# Two Helices on an Orphan Protein: What the Predictions Favor

## The surface under the binder

The target is an orphan protein, and the sequence shown may be only one domain of it. The binder covers one long target helix, from about Ser86 to Gln106, along with the loop after it and the start of the next helix, around Leu119 to Leu123. The middle of this surface is made of small and greasy residues: Ala93, Thr97, Ala98, Leu100, Thr101 and Ala104. Its edges are polar, with Asn90, Gln94 and Gln105 on the long helix and the acidic Glu118 and Glu120 beyond the loop.

Target sequence: MRLSRFLATHFYHSEELCHALAIDEDTLGDWQQNGLFPKPSYCIKNQLSCSSYSGLYECEEYDDYYPRGCVNWGQGLAKQKIESSSHAFNYFAQQYTASLTKLAQQGFEFNEELFGCELEEHLQQVWQQFLCSKYGVLTQNGLIDEMAAVDIGRLIVDDITELRTKANLTQDERIKLHPALKLLNRALSHGADHEKQQTLRTRYIDALVLKYDLSVK

The binder is a 63-residue miniprotein that lays two helices on this surface. At the start, its Phe11, Leu12 and Leu15 on helix 1 and Phe39, Phe43 and Leu47 on helix 2 supplied most of the greasy contact, while Arg22 paired with the target's Glu120.

Starting design: MKSKNEKAIEFLLRLIRSALKRLDDARNDDDGDPPQAEFLISFIFSLLDQAIEIIEEEEEEEQ

Predicted starting complex, target first:
């Protein structure tokens, strides 16, 4: 039962999403088919067996779940009248880079060397991960600000810790690591119970806090 | 040495230069995607607006 409670607490199923966006499911399907809107983060197959005075009834029901931030994205698509994937990508890229700019203003340092590729290539990779709902699972709410925070936080942690392999950190490295871990803590999903051993939170926060004897709050 | 706002503006300027290079590469492709050039121009203006906003916010804080 923890999965259904997790989904009900943190996500919209398709009908709730469409209601919040004031669209029908055909419009949502068209957006997804045209590469404008992400796939569901979770797809649930319910197998029901109902016994009543009327007899035994068995059926399968399917529910798709989306992070709550998908409302913000869908509102943007409608407001900007976005109908092509190229337009959708540029709109996404504008918001993602605005989020990166906020992080730079907060003192986080990053450049193309940290990304390991040109920034436009990074943006295309992030866009594809958004559409396939990787961020719908990884982030707290599926917000673009959270996606940027996860990406920058991971890259900084990996840079300081040499992909989490360093045995020891200098004091300067510990000081620089702490803000990156706080950034990740704010942005990362806690995950459903079946996911918790494999989450980025477990690998990048809990494990490193223990390994380097750190405090995150 | 650089302030956080100066670092953010430098980041935005590097993005603008990268987008301009991509736009310039695309202009010699007559069978290309004209809507892509239009979107790149829009993207560049958005980056410029972000940089200007940072400068204007800093000027307000100095008052």
């Amino acid at each position: 039962m923890r999965l259904s409670r997790f989904l009900a607490t943190h996500f919209y199923h398709s009908e709730e999403l469409c209601h919040a966006l004031a669209i029908d499911e055909d419009t949502l399907g068209d957006w997804q088919q045209n590469g404008l809107f992400p796939k569901p983060s979770y797809c649930i197959k319910n197998q029901l067996s109902c016994s009543s005075y009327s007899g035994l009834y068995e059926c399968e029901e399917y529910d798709d779940y989306y992070p709550r931030g998908c409302v913000n994205w869908g509102q943007g698509l409608a407001k900007q009248k976005i109908e092509s994937s190229s337009h959708a990508f540029n709109y996404f890229a504008q918001q993602y880079t605005a989020s990166l700019t906020k992080l730079a203003q907060q003192g986080f340092e990053f450049n193309e060397e940290l990304f390991g590729c040109e920034l436009e290539e990074h943006l295309q990779q992030v866009w594809q991960q958004f559409l396939c709902s990787k961020y719908g699972v990884l982030t707290q709410n599926g917000l673009i600000d959270e996606m940027a925070a996860v990406d920058i936080g991971r890259l900084i942690v990996d840079d300081i810790t040499e992909l989490r392999t360093k045995a020891n950190l200098t004091q300067d490295e510990r000081i620089k690591l702490h803000p990156a871990l706080k950034l990740l803590n704010r942005a990362l999903s806690h995950g459903a119970d079946h996911e918790k051993q494999q989450t980025l939170r477990t690998r990048y926060i809990d494990a490193l806090v223990l390994k380097y004897d750190l405090s995150v709050k | 040495m650089k302030s956080k706002n100066e670092k953010a503006i430098e980041f935005l300027l590097r993005l603008i230069r990268s987008a301009l290079k991509r736009l310039d590469d695309a202009r010699n492709d007559d069978d290309g995607d004209p809507p892509q050039a239009e979107f790149l121009i829009s993207f560049i203006f958005s980056l410029l607006d972000q940089a200007i906003e940072i400068i204007e916010e800093e000027e307000e804080e100095e008052q």

Structures and outcomes alike are computed, not measured: every verdict on binding here is a prediction that rests on how well a modelled interface scored.

## Helix 1 beside Thr101 and Gln105

Step 1 combined p.Ala8Thr and p.Leu12Thr, both on helix 1. Compared with the starting design, which served as the first reference, predicted binding was reduced. Ala8 had rested against the target's Ala104 and Gln105, and Leu12 against its Thr101. The variant's modelled placement was too uncertain to show what the new side chains did. Threonine is more polar than leucine, which may have suited this patch less, but the two edits cannot be separated. The reference did not change.

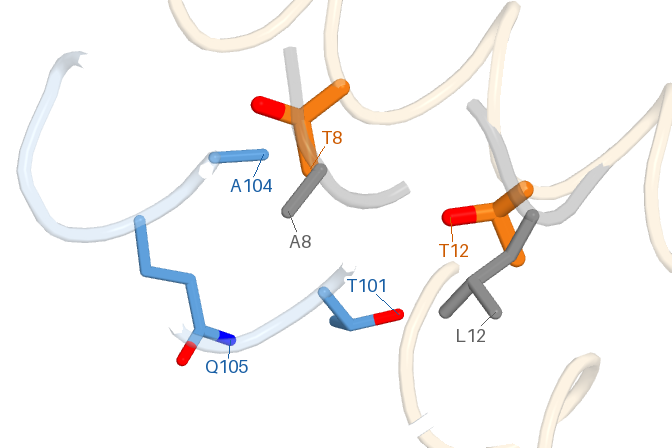
p.Ala8Thr and p.Leu12Thr near the target's Thr101, Ala104 and Gln105, with old side chains in gray, new ones in orange and target residues in blue. Each close-up shows one of several predicted models, with close polar atoms joined by dashes; the text counts only contacts that most of the models share.

Step 2 brought together p.Ala8Glu on helix 1 and p.Leu40Phe and p.Gln50Gly on helix 2. The trio was disfavored by the calculation, and the reference was kept. Gln50 had touched the target's Ala98 and hydrogen-bonded to Thr101, while Leu40 had only grazed Glu120. No reliable pose came out for the variant. Glycine has no side chain with which to replace Gln50's contacts, a likely part of the loss, though any of the three edits could be responsible.

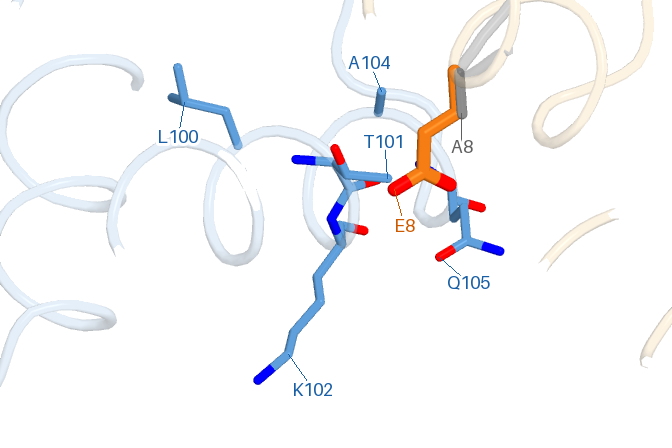
p.Ala8Glu, laid onto the earlier design's pose, near the target's Leu100, Thr101, Lys102, Ala104 and Gln105.

Step 3 paired p.Leu12Phe with p.Ser18Ala, again on helix 1. The pair underperformed the reference in silico and was not carried forward. Leu12 had been in contact with the target's Thr101, whereas Ser18 had no steady partner. The new pose was not dependable. Since Ser18 had little to lose, the bulkier ring at position 12 is the likelier suspect, but this step alone does not prove it.

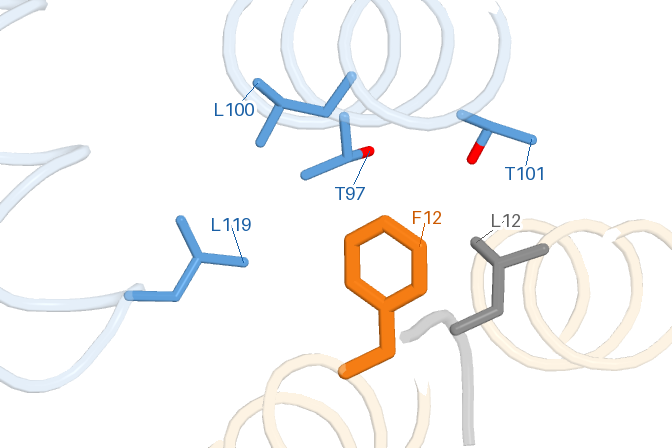
p.Leu12Phe near the target's Thr97, Leu100, Thr101 and Leu119.

Step 4 made one edit, p.Phe11Tyr, which adds a single hydroxyl to an aromatic ring. It was predicted to be harmful, so the reference stood. Phe11 had been buried against the target's Leu100 and Phe110, both greasy. The model gave no trustworthy view of Tyr11, but a polar hydroxyl in such company is a reasonable explanation.

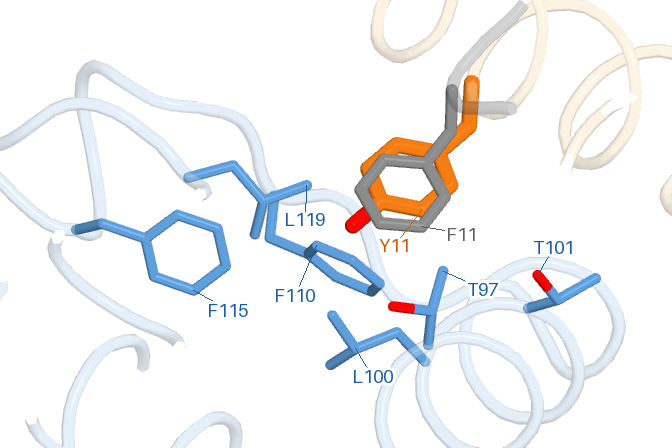
p.Phe11Tyr near the target's Thr97, Leu100, Thr101, Phe110, Phe115 and Leu119.

Step 5 made p.Ala8Gly, removing one methyl group from helix 1. Predicted binding was greatly improved, and this design became the new reference. Residue 8 itself now made only light contact with the target's Thr101 and Gln105. Nearby, Phe11 gained contact with Thr101 and Ala104, while Lys4 lost Gln106 and Gly107 and Asn5 lost its hydrogen bond to Gln105. The smaller residue may have made room for Phe11, although the contacts alone do not account for so large a gain.

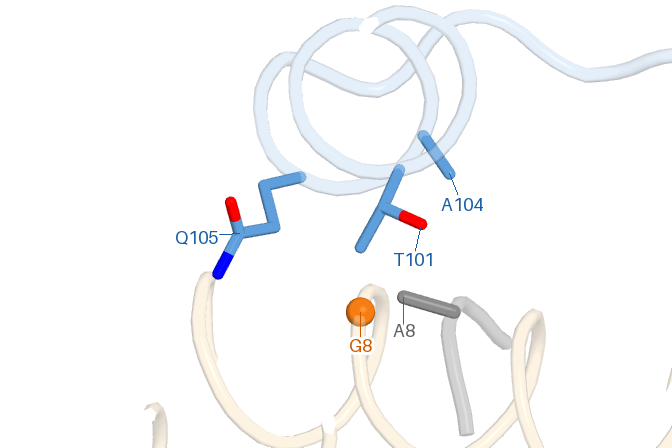
p.Ala8Gly near the target's Thr101, Ala104 and Gln105.

## The Leu119 turn and the Ala98 patch

Step 6 joined p.Ser18Tyr on helix 1 to p.Gln50Met on helix 2. The predicted effect was positive, and both edits entered the reference. Ser18 had sat against the target's Gly116; the side chain of Tyr18 instead hydrogen-bonded to the backbone of Leu119 and lay against that residue. Met50 kept Gln50's contact with Ala98 and added Gln94 and Thr97. Arg22 also regained a salt bridge with Glu120. Both new side chains offer more surface than the old ones, which probably helped, but the credit cannot be divided.

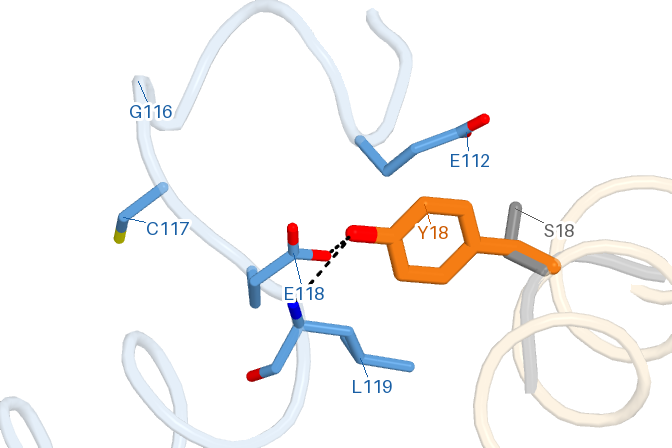
p.Ser18Tyr near the target's Glu112, Gly116, Cys117, Glu118 and Leu119.

Step 7 tested p.Tyr18His by itself. Predicted binding was essentially unchanged, and the reference kept its tyrosine. His18 still lay against the target's Leu119 but lost the hydrogen bond to that residue's backbone. The inference is that this bond counted for little in the calculation, and that an aromatic ring of either kind serves here.

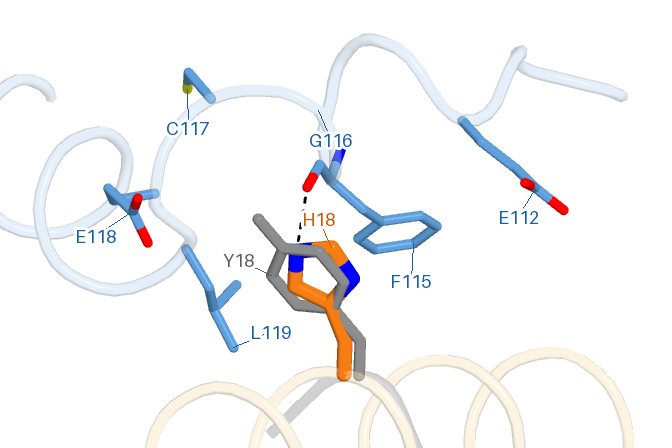
p.Tyr18His near the target's Glu112, Phe115, Gly116, Cys117, Glu118 and Leu119.

## The Gln105 end and the Thr97 stretch

Step 8 changed p.Asn5Tyr and p.Lys7Arg on helix 1 and p.Leu47Ser on helix 2. Together they outperformed the reference in silico and replaced it. Lys7 had leaned on the target's Gly107; the side chain of Arg7 also covered Gln105 and hydrogen-bonded to the backbone of Ala104 and Gln105. Tyr5 touched Gln105 as lightly as Asn5 had. Ser47 kept only a faint contact with Thr97, and Phe43 lost Leu123, while Lys4 gained a hydrogen bond from its own backbone to Gln105. Arginine's larger, multi-bonding head group is a plausible source of the gain, but no variant isolates it.

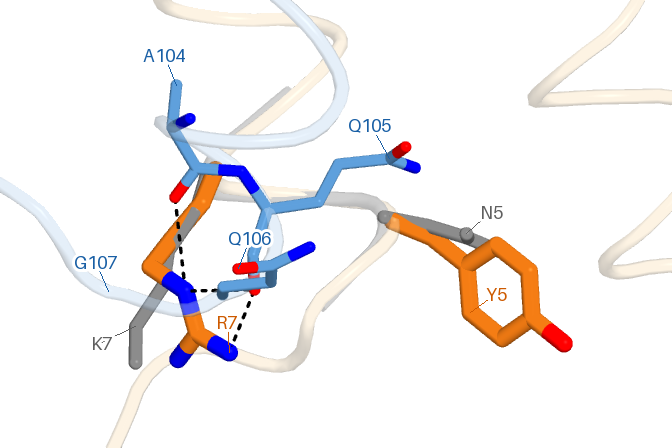
p.Lys7Arg and p.Asn5Tyr near the target's Ala104, Gln105, Gln106 and Gly107.

Step 9 combined p.Lys4Leu on helix 1 with p.Ser47Asn and p.Met50Thr on helix 2. The set was strongly disfavored by the calculation, and the reference held. Lys4 had rested on the target's Gln105, Met50 on Thr97 and Ala98, and Ser47 had scarcely met Thr97. The new pose was too uncertain to read. Swapping methionine for the shorter, more polar threonine probably cost greasy contact, yet the share of each edit is unknown.

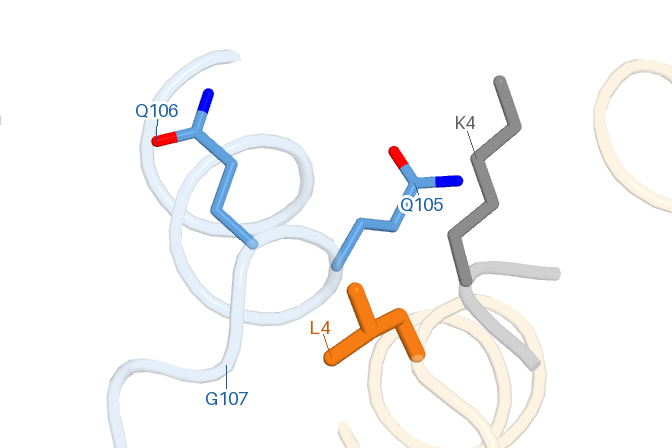
p.Lys4Leu near the target's Gln105, Gln106 and Gly107.

Step 10 shortened one side chain with p.Leu12Ala. Predicted binding was reduced, and Leu12 stayed in the reference. Ala12 lost the steady contact with the target's Thr101 that leucine had made, and Phe39 lost Leu123. Tyr18 gained a hydrogen bond to the backbone of Glu120, which did not make up the difference. Alanine was probably too small to fill the space.

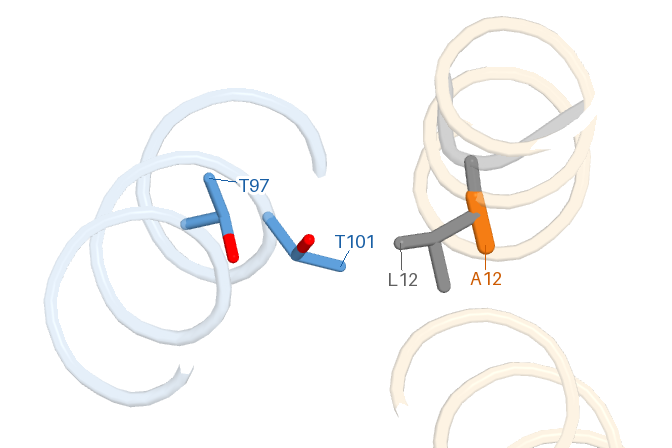
p.Leu12Ala near the target's Thr97 and Thr101.

## Glu120 and the middle of both helices

Step 11 paired p.Gln36Arg with p.Phe43Met, both on helix 2. The two were predicted to be helpful, and they were carried into the reference. Gln36 had hydrogen-bonded to the target's Glu120; Arg36 formed a salt bridge with it, a natural match of opposite charges. Met43 only brushed Leu119 and Leu123, where Phe43 had covered Thr97 and Leu119. Elsewhere, Leu15 reached Thr97, Tyr18 bonded to the backbone of Glu120 and Arg22 paired with Glu118, while Met50 lost Thr97. The new charge pair is the likelier benefit, but the edits were not tested apart.

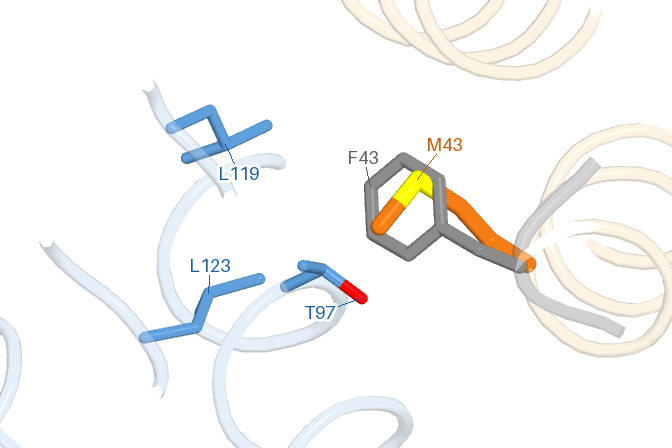
p.Phe43Met near the target's Thr97, Leu119 and Leu123.

Step 12 took p.Gly8Asn and p.Arg22Asp on helix 1 with p.Phe39Thr on helix 2. The predicted effect was strongly negative, and none was kept. Phe39 had covered the target's Phe89, Asn90, Ala93 and Glu120, and Arg22 had paired with Glu118. The variant gave no dependable pose. An aspartate facing acidic residues, and a small threonine in place of a broad ring, would both be expected to hurt; their shares remain unknown.

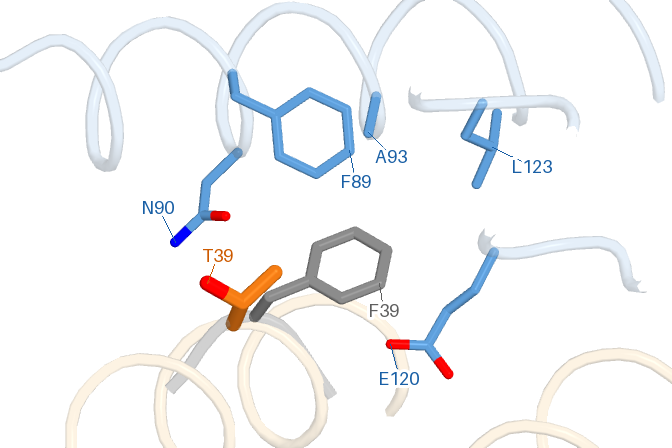
p.Phe39Thr, laid onto the earlier design's pose, near the target's Phe89, Asn90, Ala93, Glu120 and Leu123.

Step 13 put p.Leu12Asn on helix 1 together with p.Ser46Asp on helix 2. The pair was predicted to be harmful, and the reference remained. Asn12 exchanged leucine's greasy contact with the target's Thr101 for a hydrogen bond, and Asp46 still lay against Gln94. Arg7 gained Ala104 and Met50 gained Thr101, but Ser42 lost its hydrogen bond to Gln94. Losing leucine's greasy surface may outweigh the new bond, though the contacts do not settle the matter.

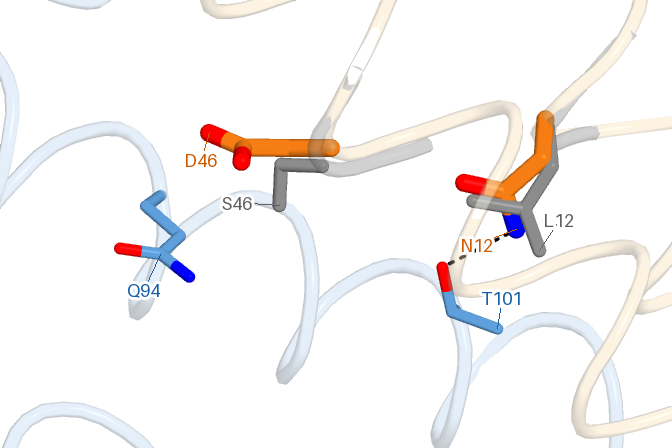
p.Leu12Asn and p.Ser46Asp near the target's Gln94 and Thr101.

Step 14 returned to position 12 with p.Leu12Phe alone. It underperformed the reference in silico by a wide margin and was dropped. Phe12 still met the target's Thr101, and Arg7 gained Ala104, while Phe39 lost Glu120. Contact survived, so the likely problem is the ring's bulk.

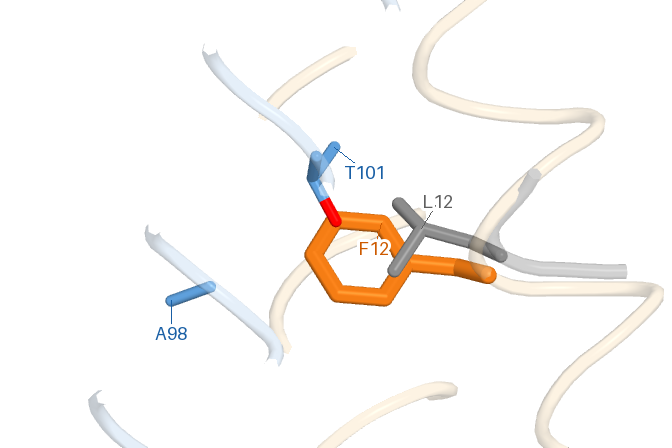
p.Leu12Phe near the target's Ala98 and Thr101.

Step 15 tried p.Leu40Phe alone on helix 2. It was predicted to be harmless, with no real change, and the reference kept leucine. Either side chain lay against the target's Glu120, so the exchange of one greasy group for another appears to matter little.

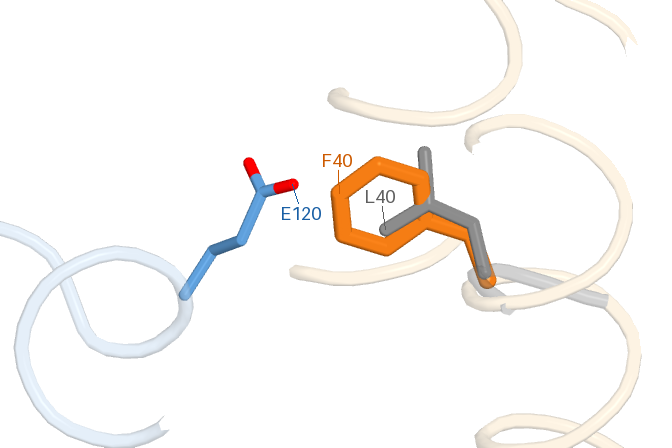
p.Leu40Phe near the target's Glu120.

Step 16 combined p.Gly8Leu and p.Arg22His on helix 1. Predicted binding was sharply reduced, and the reference was retained. Gly8 had touched the target's Thr101 and Gln105 only lightly, and Arg22 had held a salt bridge with Glu118. No reliable pose emerged. A bulky leucine in glycine's tight spot is one probable cause, and a weakened charge pair is another.

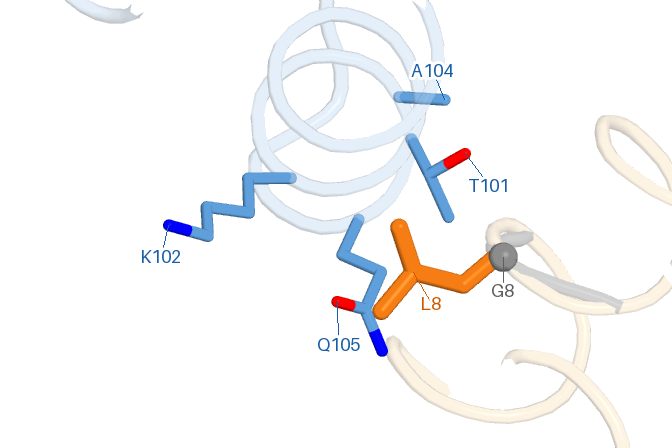
p.Gly8Leu, laid onto the earlier design's pose, near the target's Thr101, Lys102, Ala104 and Gln105.

## The design that came out ahead

The best design overall was the one formed at step 11. It carries Tyr5, Arg7, Gly8, Tyr18, Arg36, Met43, Ser47 and Met50, and its predicted binding is far better than that of the starting design.

Final design: MKSKYERGIEFLLRLIRYALKRLDDARNDDDGDPPRAEFLISMIFSSLDMAIEIIEEEEEEEQ

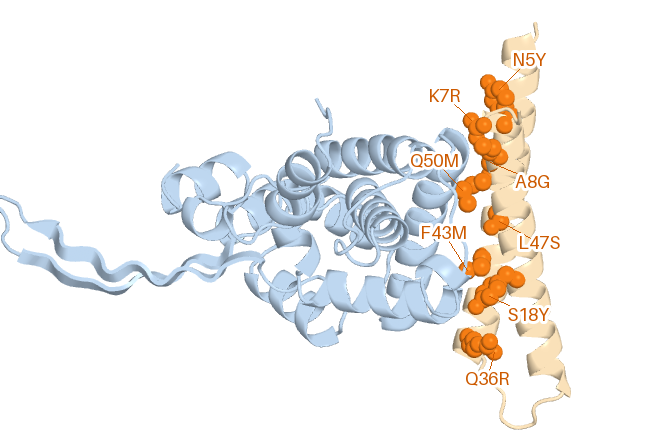
The whole final complex, with the target in pale blue, the binder in pale orange and the side chains that differ from the start as orange spheres.

## What this target wants from a binder

The predictions favor a snug, greasy center on helix 1. Position 12 wants leucine: alanine and phenylalanine each lost when tested alone, and threonine and asparagine lost in company. Position 11 wants phenylalanine without a hydroxyl, against the target's Leu100 and Phe110. Position 8 wants glycine, which clearly beat alanine; every larger residue there belonged to a losing set.

Around the target's Leu119 and Glu120, an aromatic ring at position 18 looks useful, with tyrosine and histidine about equal. Position 40 accepts leucine or phenylalanine. Arginines at 22 and 36 suit the acidic Glu118 and Glu120, and Arg7 suits the exposed backbone near Gln105, though these rest on combined edits. So does the case for methionine at 50 and for keeping Phe39 over the target's Phe89 and Ala93.

What to avoid, on this evidence, is bulk at position 8, any departure from leucine at position 12, and, more tentatively, acidic side chains facing Glu118 and Glu120. A new hydrogen bond is no guarantee of gain: the one made by Asn12 came with a predicted loss, and the one lost by His18 cost almost nothing.